# Mutating a nanobody against a TF-B3 domain protein

The target was a TF-B3 domain-containing protein from Malvaceae: MENSGARNKKIKAEHDDINDPWCIKKKLCQSDISGGLSRLLLGSDCVESHILPFWNDDQIAKIKEGLPVTVLDCNTMTEHEMVFKKWNNGANVLMKNWVNDFVKRRELKLGDEIGLFWDNHCSIFKFAVLDQAAS

The starting nanobody, numbered sequentially rather than by an antibody scheme: QVQLQESGGGLVQPGGSLRLSCAASGDISNIVDSGWYRQSPGKQRELVATILGNGFVLHVYSVKGRFTISRENAKNAWYLQMNSLKPEDTGVYYCHAHRRGRRASWGQGTQVTVSS

Structure prediction before any mutation:
């Protein structure tokens, strides 16, 4: 039996907190779960408004080829090295190790809702599972 | 480099309360996240509650409305107020600190036992 604690635990942000940091809230779709792509697609509005303004010129210069970033999983307090990349079609993604370090490790399923934001205090991305899909 | 010391655990009846304290010393600059994890018998360590660097609180759903985390920066301490305790809350509670670019720091743990 797989580790049910990692799959079945919900991380719950307090709903009445007006300082909700999760600018990206996403119900995972099939392409996020698929091992072939190994990427998490990020919303352009959040990236443009709440991520890129905090990055220096060296970081911005690297996003086309891939900027190394750290992502903290808030439930497990583990750090994971990934790459932020802006693809030629304009899509913003977190990639490298997405499937192994998140989908497989956390047993993420289609329809799970995750949160992600850039924490400028720590200069890292922070990740949490906000709600697990029904079933 | 960071030393964490828990206190406040003990034996309590169902419905009772406990307040856990964590005191941090050493290289405490840039502590970003401050939190509590627990390990129940036969299970893996799990998040209870954490305060993120921006002040936002994450908690496991099972403690919603019963546990409150707080931080006292002047004392480099944070606390877990545990109310309406249930037998499933039994376990070893660890305080935890995360600093950017550093390994996680953990306390030694304090036993909380909820039984009639």
């Amino acid at each position: 039996m797989e580790n049910s604690g990692a799959r079945n635990k919900k991380i719950k942000a307090e709903h009445d907190d007006i300082n909700d940091p999760w600018c990206i809230k996403k119900k995972l779709c099939q392409s996020d779960i698929s091992g072939g792509l190994s990427r998490l697609l990020l919303g352009s509005d959040c990236v443009e408004s709440h991520i890129l303004p905090f990055w220096n010129d060296d970081q911005i210069a690297k996003i086309k080829e891939g900027l190394p970033v750290t992502v903290l999983d808030c439930n497990t307090m583990t750090e994971h090295e990934m790459v932020f990349k802006k693809w030629n079609n304009g899509a913003n993604v977190l990639m490298k190790n997405w499937v192994n370090d998140f989908v497989k490790r956390r047993e993420l399923k289609l329809g799970d809702e995750i949160g992600l934001f850039w924490d400028n205090h720590c200069s890292i991305f922070k990740f949490a599972v906000l709600d697990q899909a029904a079933s | 480099q960071v030393q964490l010391q828990e206190s406040g655990g003990g034996l309590v009846q169902p419905g009772g309360s406990l307040r856990l304290s964590c005191a941090a010393s050493g290289d405490i600059s840039n502590i970003v996240d401050s939190g509590w994890y627990r390990q129940s018998p036969g299970k893996q360590r799990e998040l209870v509650a954490t305060i993120l660097g921006n002040g936002f609180v994450l908690h496991v759903y099972s403690v919603k409305g019963r546990f409150t985390i707080s931080r006292e920066n002047a004392k480099n301490a944070w606390y877990l107020q545990m109310n309406s305790l249930k037998p499933e809350d039994t376990g070893v509670y660890y305080c935890h600190a995360h600093r950017r670019g550093r390994r996680a720091s953990w306390g030694q743990g304090t036993q909380v036992t909820v039984s009639s």

All structures and binding changes here were computed from modelled interfaces, not measured.

## 1. Leu58Ser

When Leu58Ser was put into the binder's CDR2, predicted affinity fell. Neither this variant nor the starting design could be placed reliably on the target, so no contact explained the drop. The start remained the incumbent, the best design so far.

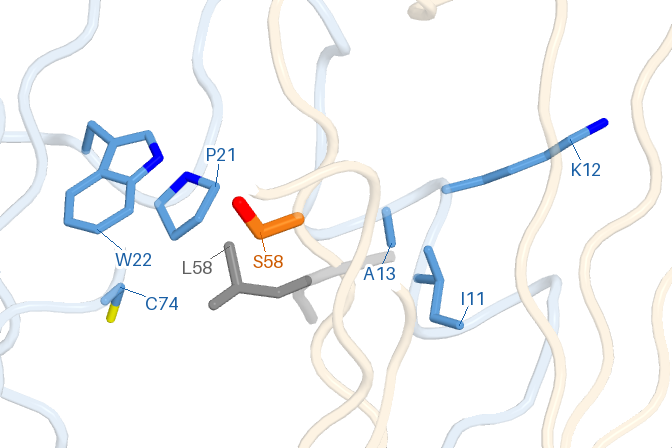
Leu58Ser near target Pro21, Trp22 and Cys74, with the old side chain gray, the new one orange and target residues blue. The close-ups each come from a single predicted structure, whose polar contacts are dashed; a bond that most other predictions lack is treated as absent in the text.

## 2. Leu58Ser and His98Tyr

With Leu58Ser joined by His98Tyr in CDR3, binding was likely to be poorer. The binder's position was still uncertain, leaving no contacts to interpret, and neither mutation was kept.

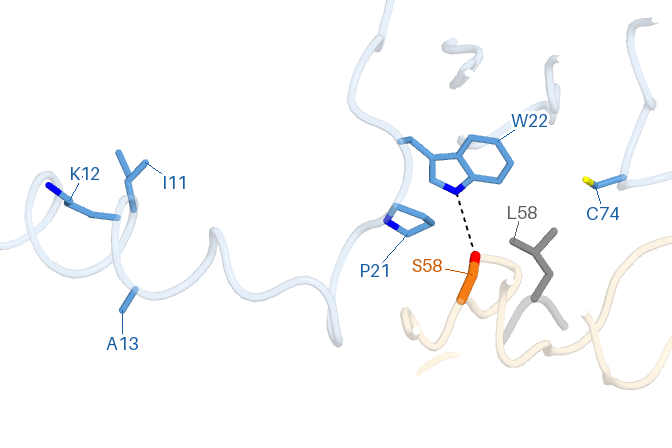
Leu58Ser with target Ala13, Pro21, Trp22 and Cys74.

## 3. Phe56Leu

Phe56Leu, in CDR2, came out about level with the incumbent in predicted binding. Trading the aromatic ring for a smaller, branched side chain left the pose unresolved, and the starting design stayed.

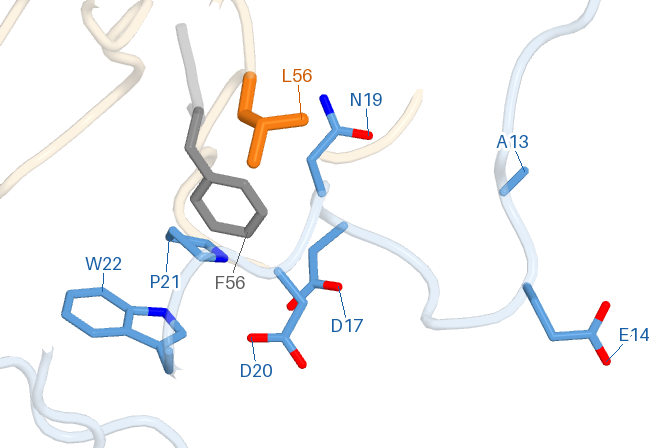
Phe56Leu with target Asn19, Asp20, Pro21 and Trp22.

## 4. Ser34Val and His98Tyr

Against the incumbent, Ser34Val with His98Tyr was computed to be positive for binding. A credible pose emerged, with Tyr98 resting against target Leu72, Glu79 and Ile124, a partly greasy patch suited to a broad ring with a polar tip. Val34, in CDR1, made no consistent target contact. Tyrosine had not helped enough alongside Ser58, so the credit belonged to the pair, and both were carried forward.

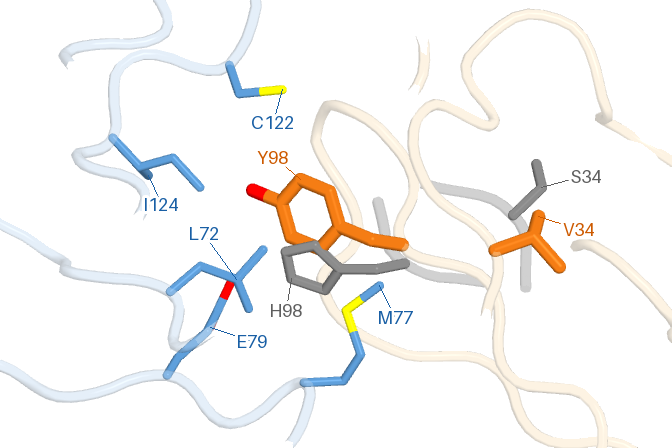
His98Tyr and Ser34Val with target Leu72, Glu79 and Ile124.

## 5. Val57Ala

Val57Ala, in CDR2, was a predicted setback. Val57 had only grazed target Ala13, yet shortening it made the pose unreliable. So faint a contact hardly explained that; valine may instead have supported the loop's shape. It stayed.

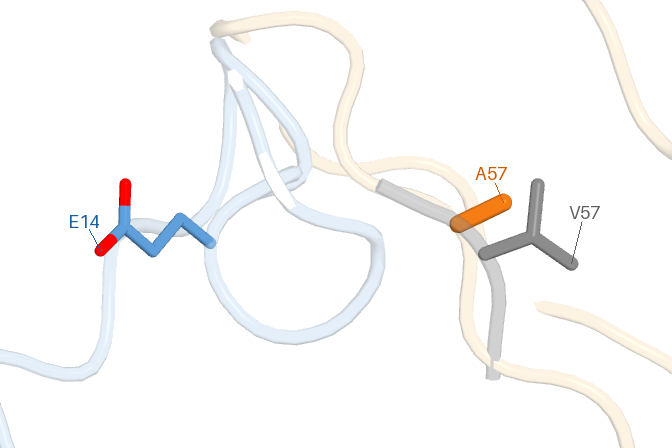
Val57Ala with target Glu14.

## 6. Phe56Met

When Phe56Met went in, predicted affinity roughly held. The binder's Phe56 had lain against target Ala13, Asp20, Pro21 and Trp22, whereas methionine reached only Pro21. The pose shifted and CDR3's Arg100 gained a hydrogen bond to target Thr70, perhaps offsetting the lost packing. The incumbent was unchanged.

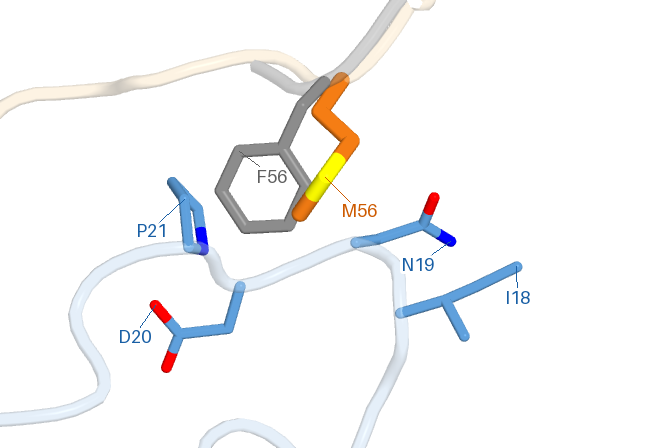
Phe56Met with target Asn19, Asp20 and Pro21, the old binder laid onto the new pose.

## 7. Asp33Glu

With Asp33Glu in CDR1, binding was expected to be far poorer. Asp33 had formed a salt bridge with target Lys126, and the variant had no dependable pose. Glutamate keeps the charge but adds a methylene, suggesting that the acid's reach mattered too. Aspartate was retained.

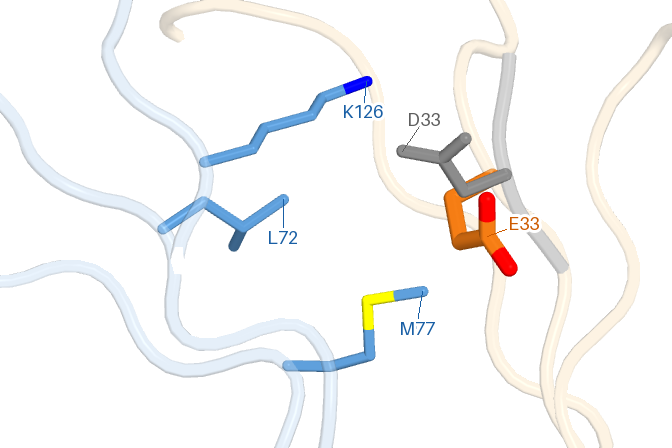
Asp33Glu with target Leu72, Met77 and Lys126, the variant laid onto the earlier pose.

## 8. Phe56Gln and Tyr98Met

Phe56Gln with Tyr98Met came out far behind the incumbent in the predictions. The binder gave up the ring beside target Pro21 and Trp22 and the ring on Leu72 and Ile124, and no longer settled into a clear position. Flexible chains probably covered these surfaces less well, though the blame could not be divided. Both were dropped.

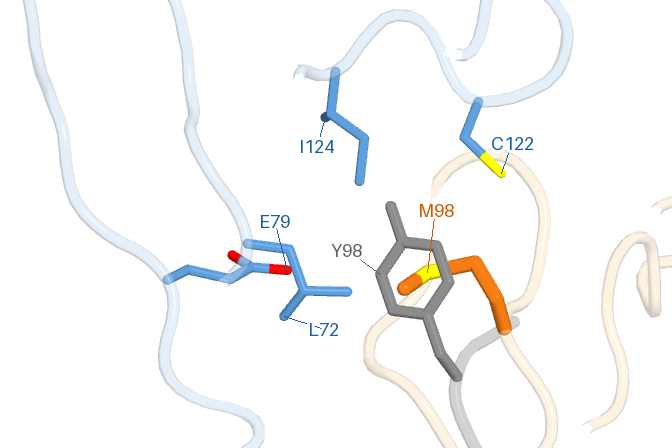
Tyr98Met with target Leu72, Glu79, Cys122 and Ile124.

## 9. Phe56Ile and Tyr98Arg

The computed result for Phe56Ile with Tyr98Arg was strongly negative for binding. The same rings were removed, and the pose again became uncertain. Isoleucine is hydrophobic and arginine could in principle pair with target Glu79, but together they did not replace the aromatics, which stayed.

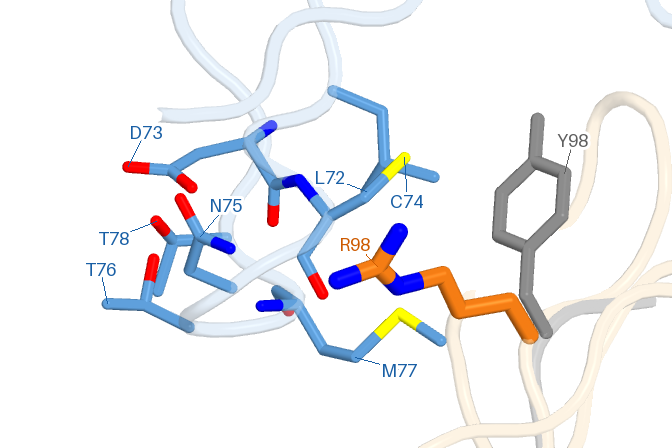
Tyr98Arg with target Leu72, Cys74 and Met77, the variant laid onto the earlier pose.

## 10. Val32Asn

Val32Asn, in CDR1, was a predicted improvement. Asparagine kept valine's contact with target Cys122 and added a hydrogen bond to Lys126, which valine's hydrocarbon side chain cannot make. The pose also shifted, bringing the binder's Phe56 against target Asn19. Either change might have helped, and this variant became the incumbent.

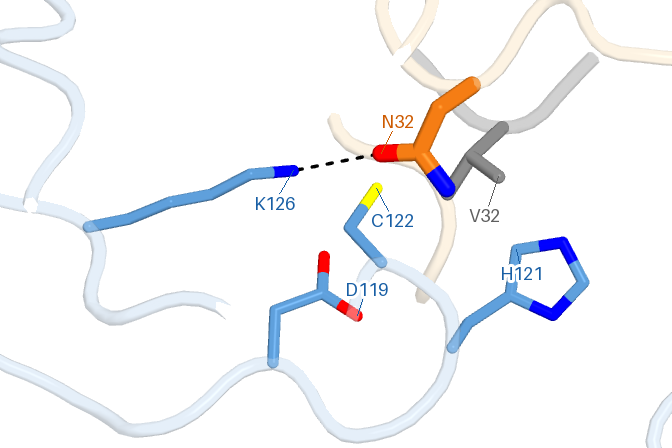
Val32Asn with target Asp119, Cys122 and Lys126.

## 11. Asp33Ser and Arg100Glu

When Asp33Ser and Arg100Glu were introduced, predicted affinity fell sharply. Asp33 had paired with target Lys126, despite sitting near the like-charged Asp119. Arg100 had hydrogen-bonded to the backbone of target Cys122 and leaned on Cys122 and Ile124. Removing the salt bridge or reversing the arginine's charge could each have undermined the pose, which was no longer reliable. Neither mutation was kept.

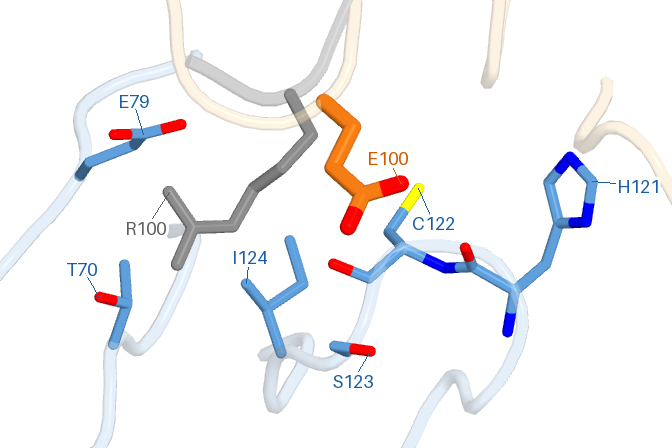
Arg100Glu with target Glu79, Cys122 and Ile124, the variant laid onto the earlier pose.

## 12. Leu52Phe

With Leu52Phe in CDR2, binding was likely to be better. Leucine had touched only target Phe117. In a shifted pose, phenylalanine also met Pro21, Trp22, Cys74 and Lys126, apparently filling a largely hydrophobic hollow that leucine had left partly empty. Phe52 joined the incumbent.

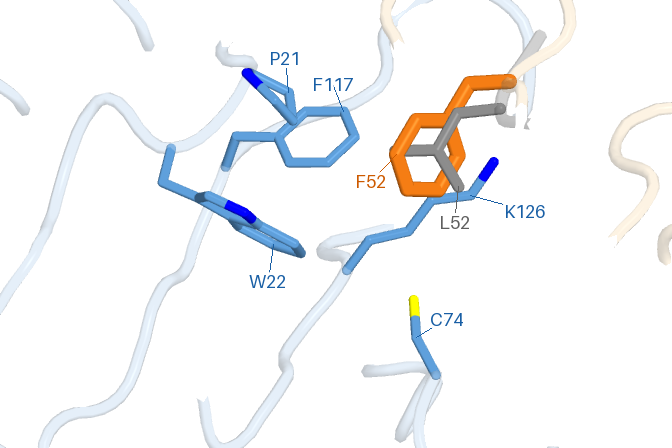
Leu52Phe with target Pro21, Trp22, Cys74, Phe117 and Lys126.

## 13. Leu58Ser

Leu58Ser, tried on this newer background, came out ahead in predicted binding. Leucine had simply rested on target Trp22; serine hydrogen-bonded to it and touched Pro21 as well. As the pose shifted, the binder's framework gained contacts: Tyr37 with target Asn75, Leu47 with Cys74, and Tyr61 through a hydrogen bond to Glu113.

Ser58 was carried forward. The same mutation had hurt the starting design, so its value seemed to depend on the surrounding interface.

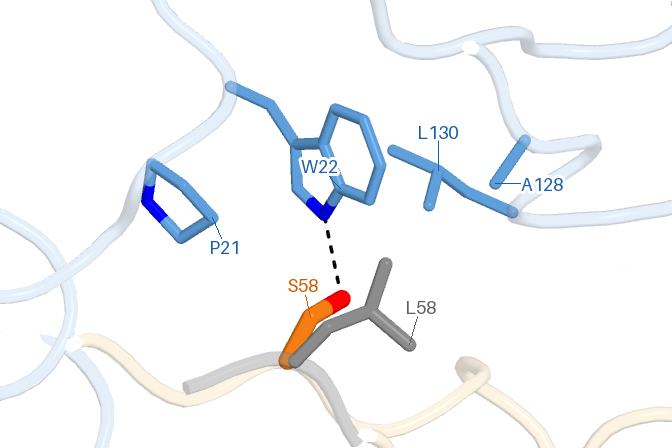
Leu58Ser with target Pro21, Trp22, Ala128 and Leu130.

## 14. Phe52Trp and His59Glu

Phe52Trp with His59Glu, both in CDR2, was computed to be negative for binding. Tryptophan reached the same target residues as phenylalanine, while position 59 made no lasting contact before or after. Elsewhere, binder Leu47 left target Cys74, Ser58 lost its hydrogen bond to Trp22, and Tyr61 lost a backbone hydrogen bond with Leu130. The bulkier ring may have nudged these apart, but the new charge could not be excluded. The incumbent stood.

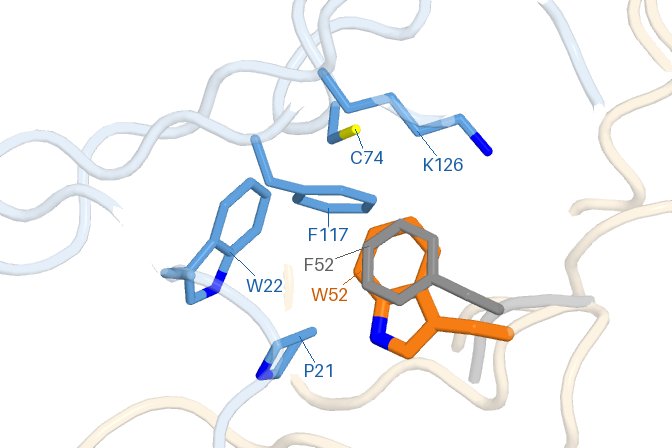
Phe52Trp with target Pro21, Trp22, Cys74, Phe117 and Lys126.

## 15. Gly101Arg and Ala104Gly

Gly101Arg with Ala104Gly, both in CDR3, amounted to a predicted improvement. Gly101 had only brushed target Glu79, Ala104 had no regular partner, and neither replacement consistently touched the target. The contacts did not explain the gain. Both mutations were kept.

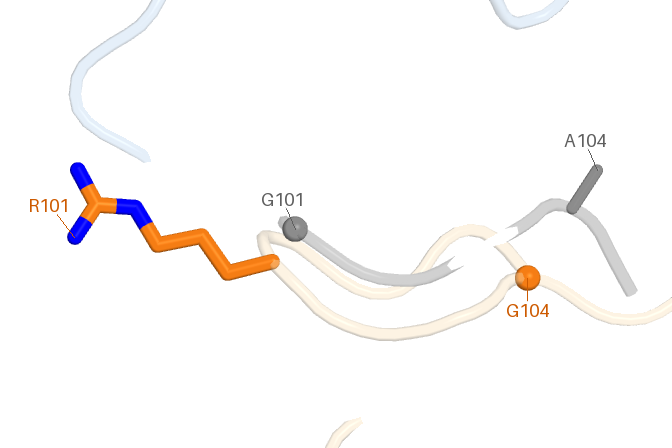
Gly101Arg and Ala104Gly, with no target residue close enough to draw.

## 16. Asp33Arg and Ser58Lys

When Asp33Arg and Ser58Lys were put in, predicted affinity dropped steeply. Arginine brought a positive charge to the position that had paired with target Lys126, and lysine put a long, charged chain where serine had fitted against Pro21 and Trp22. Repulsion, crowding or both could have been why no trustworthy pose remained. The pair was discarded.

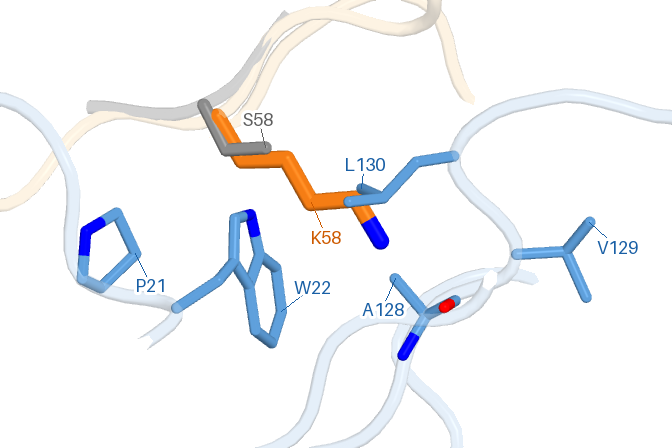
Ser58Lys with target Pro21, Trp22 and Leu130, the variant laid onto the earlier pose.

## 17. Gly55Leu and His96Tyr

With Gly55Leu in CDR2 and His96Tyr in CDR3, binding was expected to be poorer. Leucine did not keep glycine's glancing contact with target Asn19, and tyrosine lay on Met77 as histidine had. Binder Leu47, Phe56 and Ser58 lost touch with target Cys74, Asp20 and Pro21, respectively. The added bulk found no new partners and may have disturbed the fit, so neither mutation stayed.

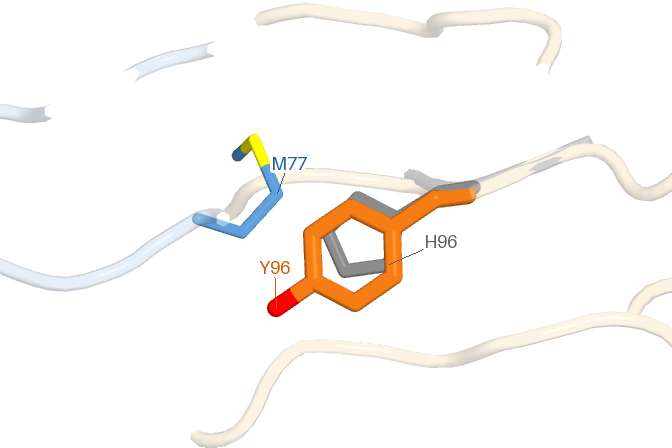
His96Tyr with target Met77.

## 18. Phe56Leu and Ser58Val

Phe56Leu with Ser58Val finished behind the incumbent in predicted binding. Phe56 had spanned target Asn19, Asp20 and Pro21, but leucine kept only Pro21. Valine, lacking a hydroxyl, touched Trp22 without the hydrogen bond and lost Pro21. Binder Leu47 also slipped off target Cys74. Phe56Leu had been neutral in the poorly placed starting design, but that could not clear it here, and both mutations were dropped.

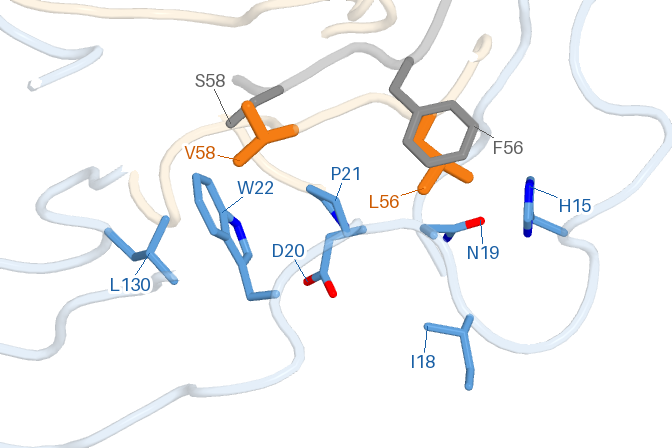
Phe56Leu and Ser58Val with target Asn19, Asp20, Pro21 and Trp22.

## What this target wants

The best design was variant 15, carrying Val32Asn, Ser34Val, Leu52Phe, Leu58Ser, His98Tyr, Gly101Arg and Ala104Gly. It had a confidently modelled interface and was predicted to bind far better than the start.

Its sequence: QVQLQESGGGLVQPGGSLRLSCAASGDISNINDVGWYRQSPGKQRELVATIFGNGFVSHVYSVKGRFTISRENAKNAWYLQMNSLKPEDTGVYYCHAYRRRRRGSWGQGTQVTVSS

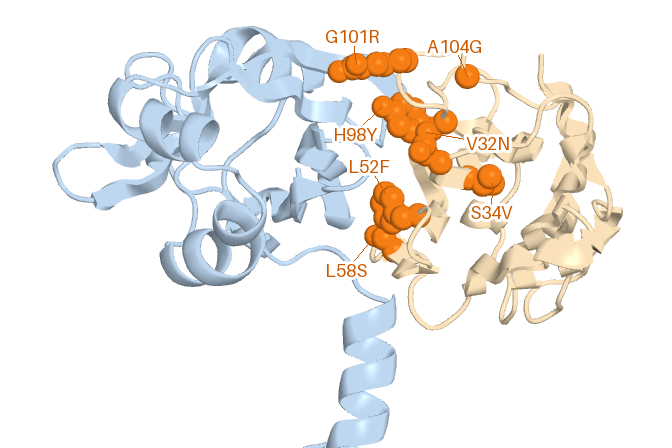
The final complex, with the target pale blue, the binder pale orange and side chains that differ from the start as orange spheres.

In CDR2, the predictions favored phenylalanine at 52, among target Pro21, Trp22, Cys74, Phe117 and Lys126, and a small, polar serine at 58 to hydrogen-bond with Trp22. Phe56 covered the target's Asn19 to Pro21 loop, although methionine had been tolerated there earlier. Val57 made a backbone hydrogen bond with target Asn19.

In CDR1, they favored a short acid at 33 for target Lys126, and asparagine at 32 against Cys122, although its hydrogen bond to Lys126 was absent from the final model. In CDR3, they favored the aromatic Tyr98, lying on target Leu72, Met77 and Ile124, and the positive Arg100, beside Cys122 and Ile124. These two engaged target Glu79 through a hydrogen bond and a salt bridge, respectively. The framework extended the interface, with Tyr37 and Leu47 at target Cys74 and Asn75, and Tyr61 at Glu113, Leu130 and Asp131.

The predictions argued against lengthening Asp33 or trimming Val57. With less certainty, because these mutations came in pairs, they also disfavored removing or reversing the charges at 33 and 100, giving up the rings at 56 and 98 together, and adding bulk beyond the final residues at 52, 55, 58 or 96.